Mutational analysis of a minibinder against a Sphingomonas head-tail adaptor protein

A leucine in a loop is the most distinctive residue of this site on the Sphingomonas head-tail adaptor protein. Aromatic and aliphatic side chains of the starting 71-residue minibinder gather around it, while the binder's second helix lies across the neighbouring strands.

Target sequence: MSAEFAGALTQRVAILRRSADRDDLGGAAGDWSVVAGAWAALEPITAAAWGEGDLPTATPRWRAVLRVGADVAPGDRLQWRLLLLTVRTVGTDPAWPDRIALTLEEDR

Starting binder sequence: SRFEREMLAPLRPFRARFGLSESNLRDLVLVIREFGEEAIQDIAEFLREHGLADEARRLAERMRRIWRAHQ

Structure prediction before any mutation:
């Protein structure tokens, strides 16, 4: 991982996943639990980046970049500061094999 | 749980201010349980960035007391 890329990962996030079964914390099946912590770069994206037009007051959306190998999947949640962001896509680009890119939507 | 109940109380005043859902607050408590001081500092820094330095300090102190009490 390049020093430039590593230096851009300045935001701490927690990755949460909904359990398919009863978790060890005593929650019912389907409870959320923390999978991991990670460092990320985050930036907001406009509604126009979603293709065809959204509602004029569409919920804010974000792009995040993490190290390759991060344990994150669509449907997971990222807790960033006080915000909860639902992972919509996880993508890779062969030109940058040291990172993955996520699109996120604020859970409102 | 007792930890969740105690930790939610100091976080609830910020719910409306930042547009947080109840689910978001519960997830935040899970993060605090798992990461302790690191999570508390991240939350306090966020509040300081939003001009809430006194609130950040008081919240961090209260969260630490609650977290330590459940070790």

All structures, and all effects of mutations on binding, are computed rather than measured. Each round mutates the working design, meaning the best design so far, and is compared with it.

Round 1. L20A is predicted to impair binding. Binder L20 sits in a loop and rests against the target's loop leucine, L82, whereas the alanine variant cannot be placed with confidence. A methyl group is probably too short to maintain this hydrophobic contact.

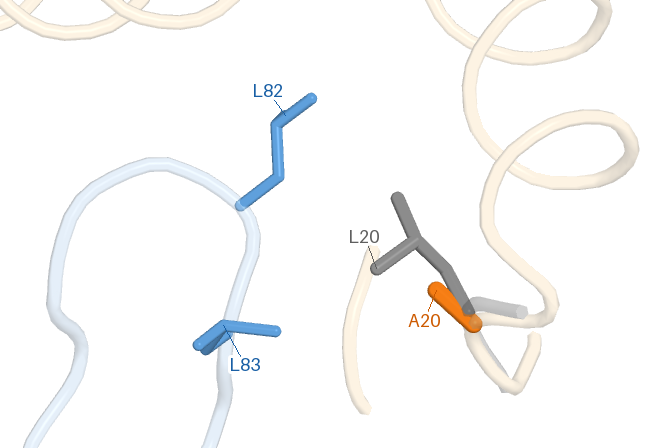
L20A is shown near target L82 and L83, with the old side chain in gray, the new one in orange and target residues in blue. These views use one predicted model apiece and draw its polar contacts as dashes; only those that persist from model to model count as bonds in the text.

Round 2. With L30E, computed binding goes down. L30, on binder helix 2, lies against target L16 and W32, and no reliable arrangement emerges for glutamate. The likely cost is that of putting a charge on a nonpolar patch.

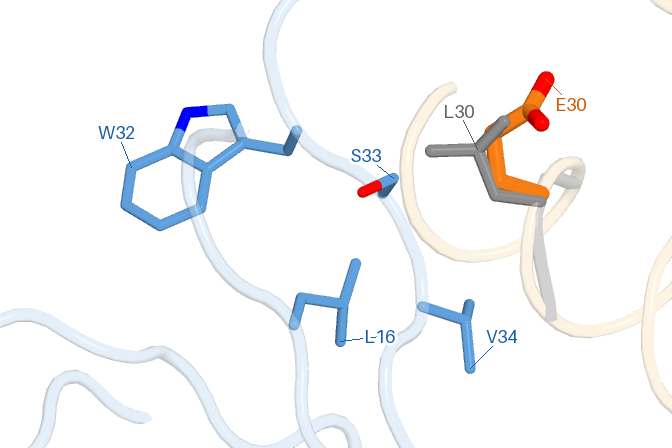
L30E is shown with target L16, W32, S33 and V34.

Round 3. N24M gives a predicted loss. N24, on binder helix 2, hydrogen-bonds to the backbone of target L82 and L84 and also leans on L84. The methionine variant's placement is uncertain, but its side chain lacks the amide that makes those bonds, which may explain the result.

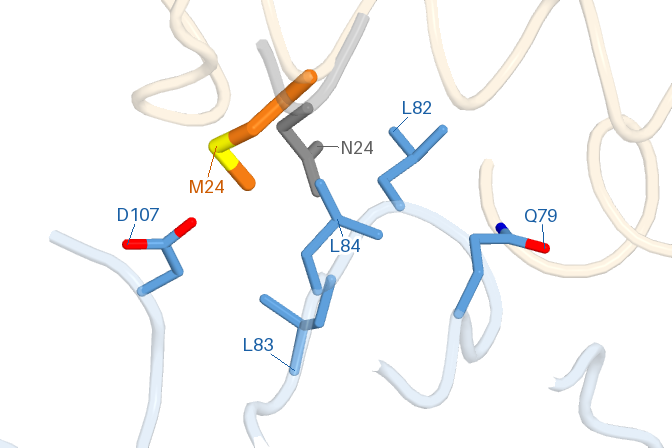
N24M is shown with target Q79, L82, L83, L84 and D107.

Round 4. D42Q leaves computed binding about the same and is not kept. Aspartate and glutamine both lie against target R12 from binder helix 3, so the negative charge appears to add little in this background.

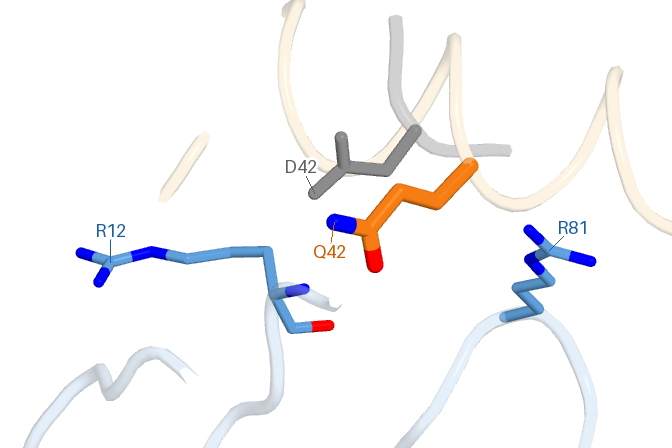
D42Q appears beside target R12 and R81.

Round 5. With E34L, the modelled interface deteriorates. E34, on binder helix 2, touches target V34, and the leucine variant has no dependable bound geometry. Leucine would seem a reasonable partner for valine, so the contacts do not explain the loss.

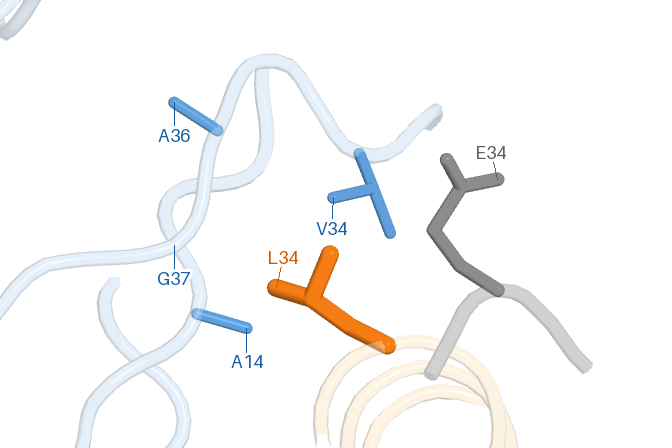
E34L is shown with target A14, V34, A36 and G37.

Round 6. S23V is predicted to be neutral and is set aside. S23, on binder helix 2, hydrogen-bonds to target R77, while valine only grazes target R77 and L84. Either the hydrogen bond is worth little or valine makes up for it in another way.

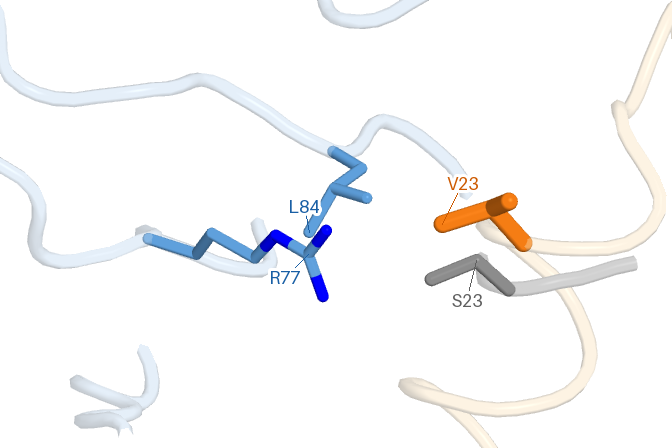
S23V appears beside target R77 and L84.

Round 7. F46Q makes little difference to computed binding and is not adopted. The ring of F46, on binder helix 3, rests on target R81 and L82. The glutamine variant cannot be positioned reliably, so the tie is weak evidence that the ring is dispensable.

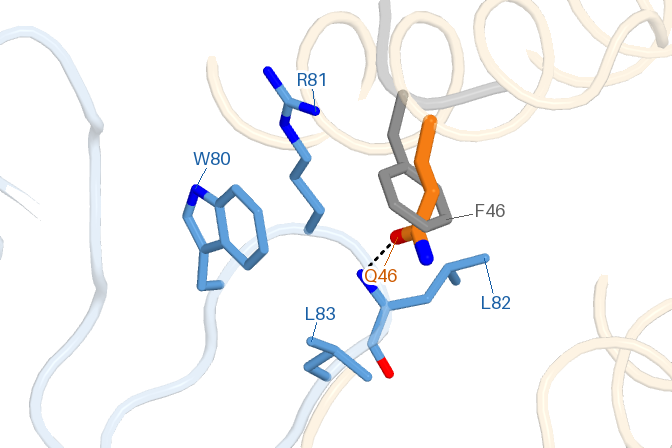
F46Q is shown with target W80, R81, L82 and L83.

Round 8. S23A gives a large predicted gain and enters the working design. Alanine gives up the hydrogen bond to target R77 and only brushes target R77 and L84, but binder S21 now hydrogen-bonds to target D107. Valine also removes the hydroxyl, without benefit, so that removal alone is an unlikely cause. Alanine is smaller and suits a helix better than valine, and may let the helix and adjoining loop settle more favorably.

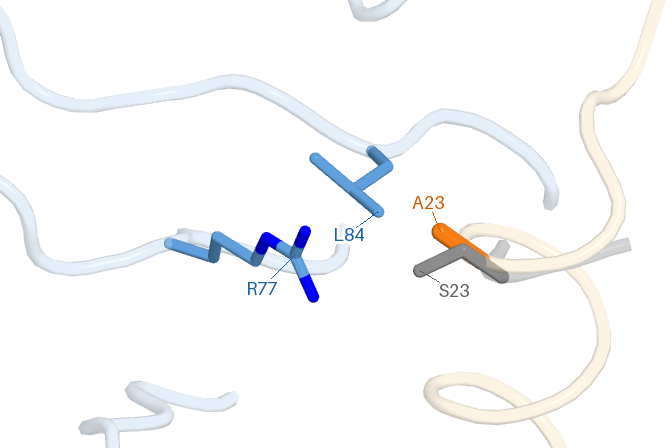
S23A appears beside target R77 and L84.

Round 9. With N24Q, computed binding goes down sharply. In the working design, binder N24 hydrogen-bonds to target Q79 as well as to the backbone of target L82 and L84. Glutamine keeps the amide but finds no well-defined placement, suggesting that one extra methylene puts the group out of register with its partners.

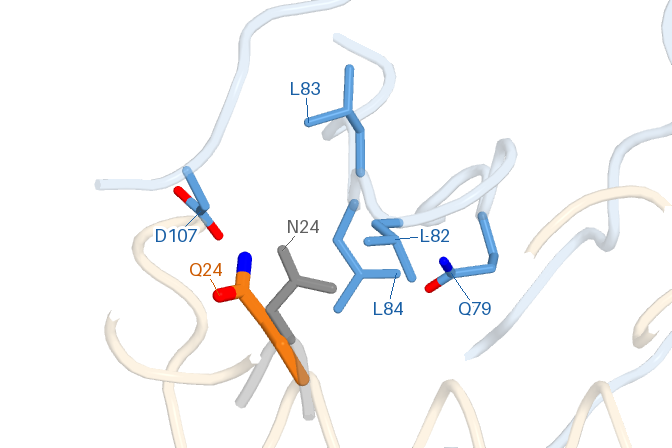
N24Q is shown with target Q79, L82, L83, L84 and D107.

Round 10. D27Q is predicted to impair binding severely. D27, on binder helix 2, forms a salt bridge with target R77 and lies against target L16 and L84. Glutamine reduces the bridge to a hydrogen bond and trades the L16 contact for target W32. The hydrogen bonds from binder S21 to target D107, and from binder N24 to target Q79 and the L82 backbone, also disappear. The short, charged side chain therefore seems to support the surrounding polar network.

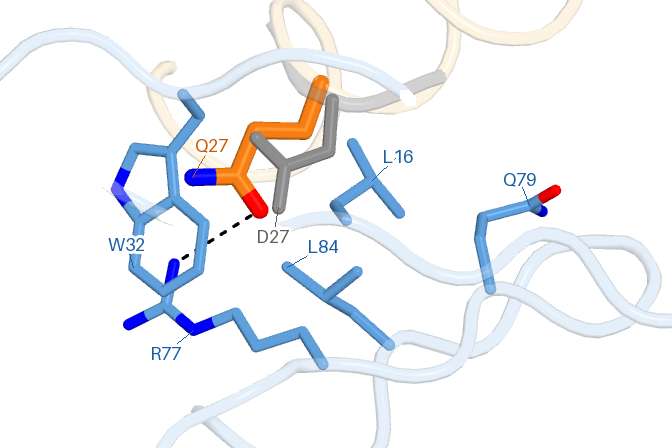
D27Q is shown with target L16, W32, R77, Q79 and L84.

Round 11. L20Y produces a large predicted loss. The binder leucine's contact with target L82 gives way to an uncertain arrangement. Since alanine also fares worse, this loop position appears to need a medium-sized nonpolar side chain, with tyrosine perhaps too bulky or too polar.

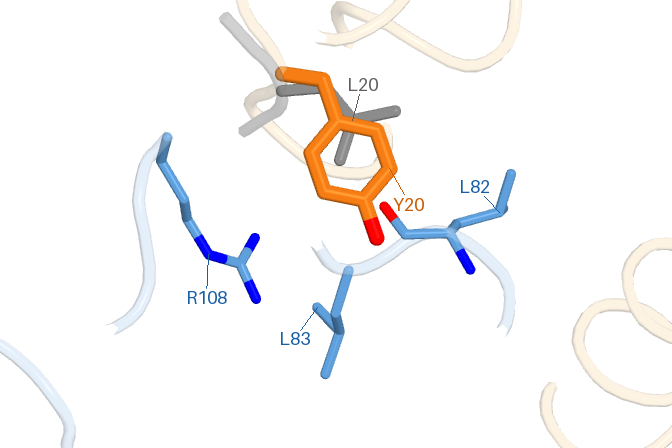
L20Y appears beside target L82, L83 and R108.

Round 12. With V31M, the modelled interface deteriorates greatly. V31, on binder helix 2, sits against target A14 and Q79. Methionine contacts target Q79 and R81 instead, and the binder shifts, losing the hydrogen bonds from its S21 to target D107 and from its N24 to the target backbone. The space over the small target alanine probably cannot hold a longer side chain.

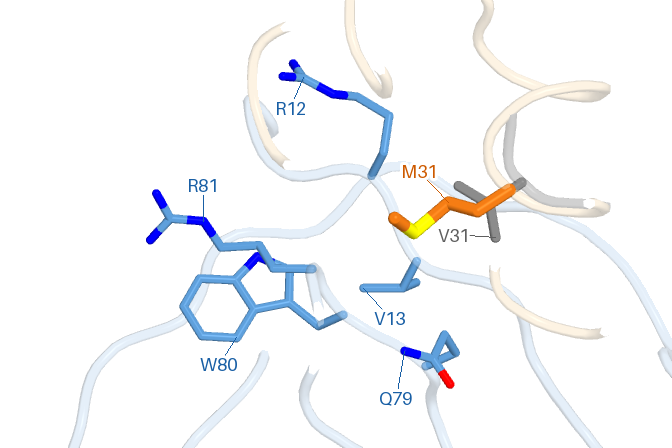
V31M is shown with target R12, Q79 and R81, with the old binder laid onto the new pose.

Round 13. N24S sends computed binding far down. The hydrogen bonds of binder N24 to target Q79, L82 and L84 have no trustworthy counterpart in the serine model. Serine is polar but presumably too short to bridge these partners. Together with the methionine and glutamine results, this suggests that both the amide and its reach matter.

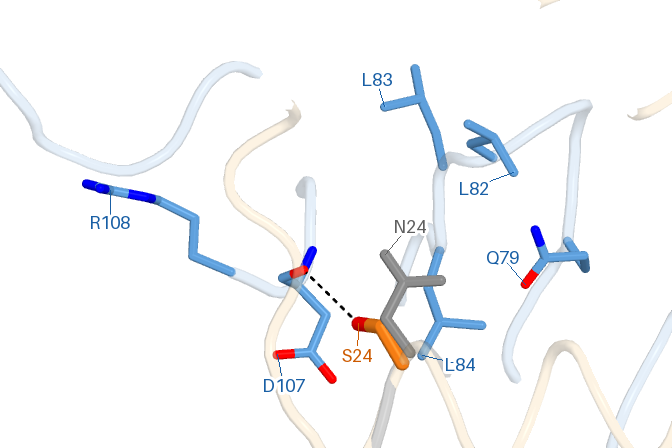
N24S is shown with target Q79, L82, L84, D107 and R108.

Round 14. L30F is predicted to impair binding substantially. Phenylalanine leaves the leucine's partners, target L16 and W32, for target A14, V34, A36 and G37 as the binder moves. Binder D27 gains a contact with target Q79, and binder V31 and F35 reach target R12. However, binder S21 loses its hydrogen bond to target D107, and binder N24 loses those to target Q79 and L82. The new packing apparently cannot repay that cost, and hydrophobicity alone seems insufficient here.

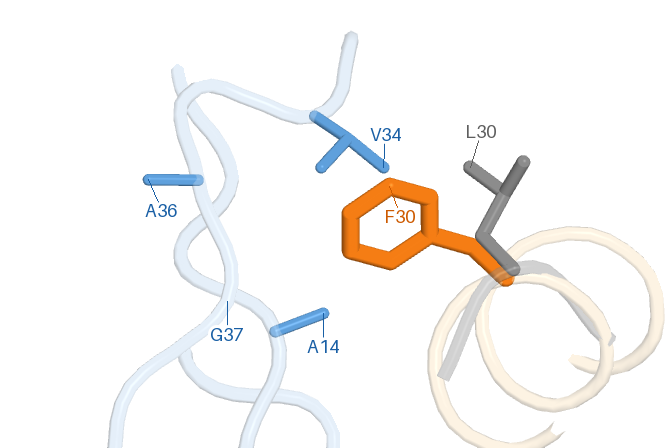
L30F is shown with target A14, V34, A36 and G37, with the old binder laid onto the new pose.

Round 15. E45K brings a large predicted loss. In the working design, E45 on helix 3 forms a salt bridge with target R81. Lysine makes no lasting target contact, and the bond from binder S21 to target D107 is lost too. Reversing the charge plausibly turns attraction to the arginine into repulsion.

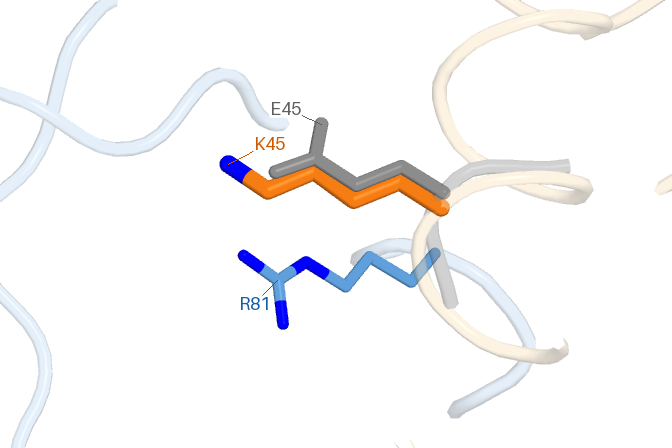
E45K appears beside target R81.

Round 16. With L28T, computed binding goes up, and the mutation joins S23A in the working design. Leucine at this position on binder helix 2 simply rests against target Q79, whereas threonine hydrogen-bonds to it. Binder F46 also gains a contact with target L83. A small hydroxyl-bearing side chain seems a better match for the glutamine's polar amide than a hydrocarbon is.

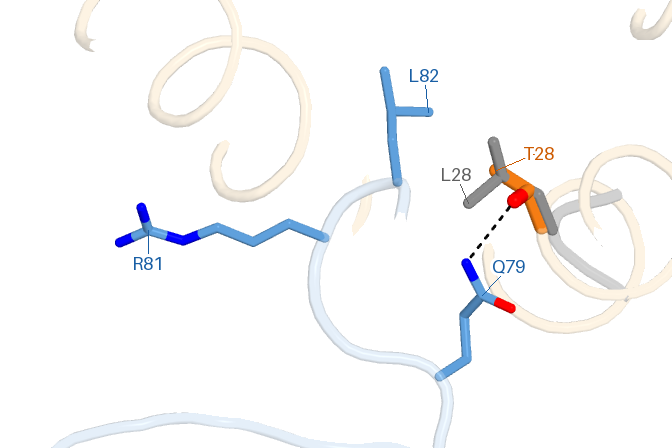
L28T is shown with target Q79, R81 and L82.

Round 17. F3Y leaves the modelled interface essentially unchanged and is not carried forward. Neither ring makes a persistent target contact from this position on binder helix 1, consistent with the added hydroxyl having little effect.

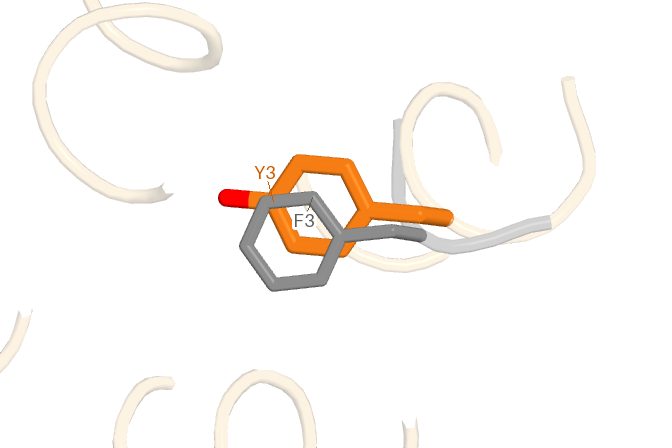
F3Y is shown with no target residue close enough to be drawn.

Round 18. With I43A, computed binding holds about level, and the working design is retained. Alanine on binder helix 3 still touches target L82, as isoleucine does, and binder V31 picks up a contact with target L16. The bulk of isoleucine appears unnecessary in this background.

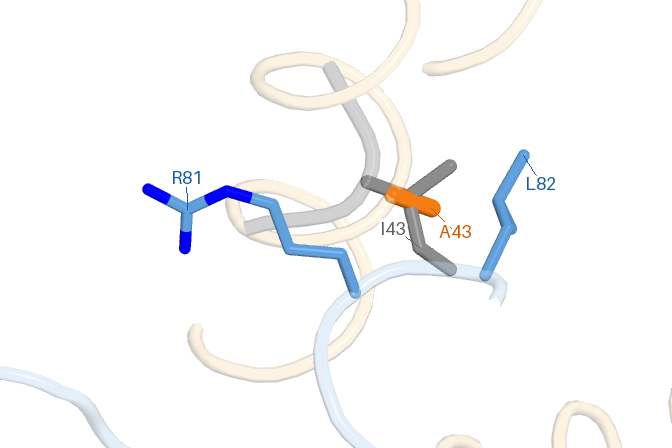
I43A appears beside target R81 and L82.

The best design overall carries S23A and L28T. Its computed binding is far better than that of the starting design, and its interface is predicted with confidence.

Final binder sequence: SRFEREMLAPLRPFRARFGLSEANLRDTVLVIREFGEEAIQDIAEFLREHGLADEARRLAERMRRIWRAHQ

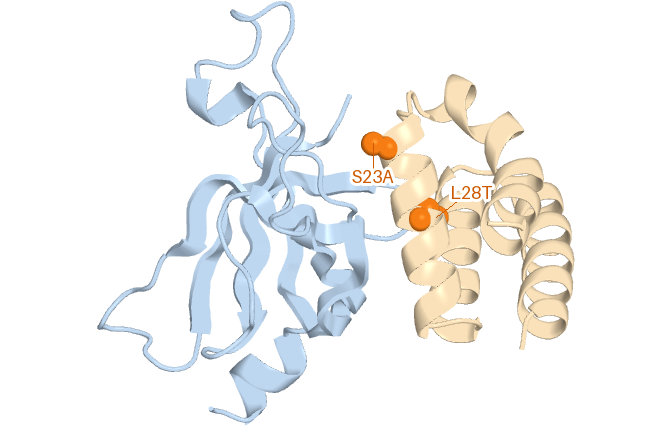
The whole final complex is shown with the target in pale blue, the binder in pale orange and the side chains changed by S23A and L28T as orange spheres.

The predictions favor a binder whose second helix presents short, closely fitted polar side chains. Asparagine at binder position 24 bonds to target Q79 and the backbone of L82 and L84, aspartate at 27 pairs with target R77, and threonine at 28 bonds to target Q79. Alanine is preferred to serine or valine at 23, and comes with a hydrogen bond from binder S21 to target D107.

Around this polar centre, the models favor nonpolar binder side chains of moderate size: leucine at 20 against target L82, leucine at 30 against target L16 and W32, and valine at 31 over target A14. Glutamate is preferred to lysine at binder position 45, beside target R81, and to leucine at 34, for reasons that remain unclear. Binder positions 3, 42, 43 and, less certainly, 46 tolerate the one substitution tried at each. The predictions argue against replacing binder N24, neutralizing D27, reversing the charge at 45, shrinking 20, adding charge at 30, or putting larger side chains at 20, 30 or 31.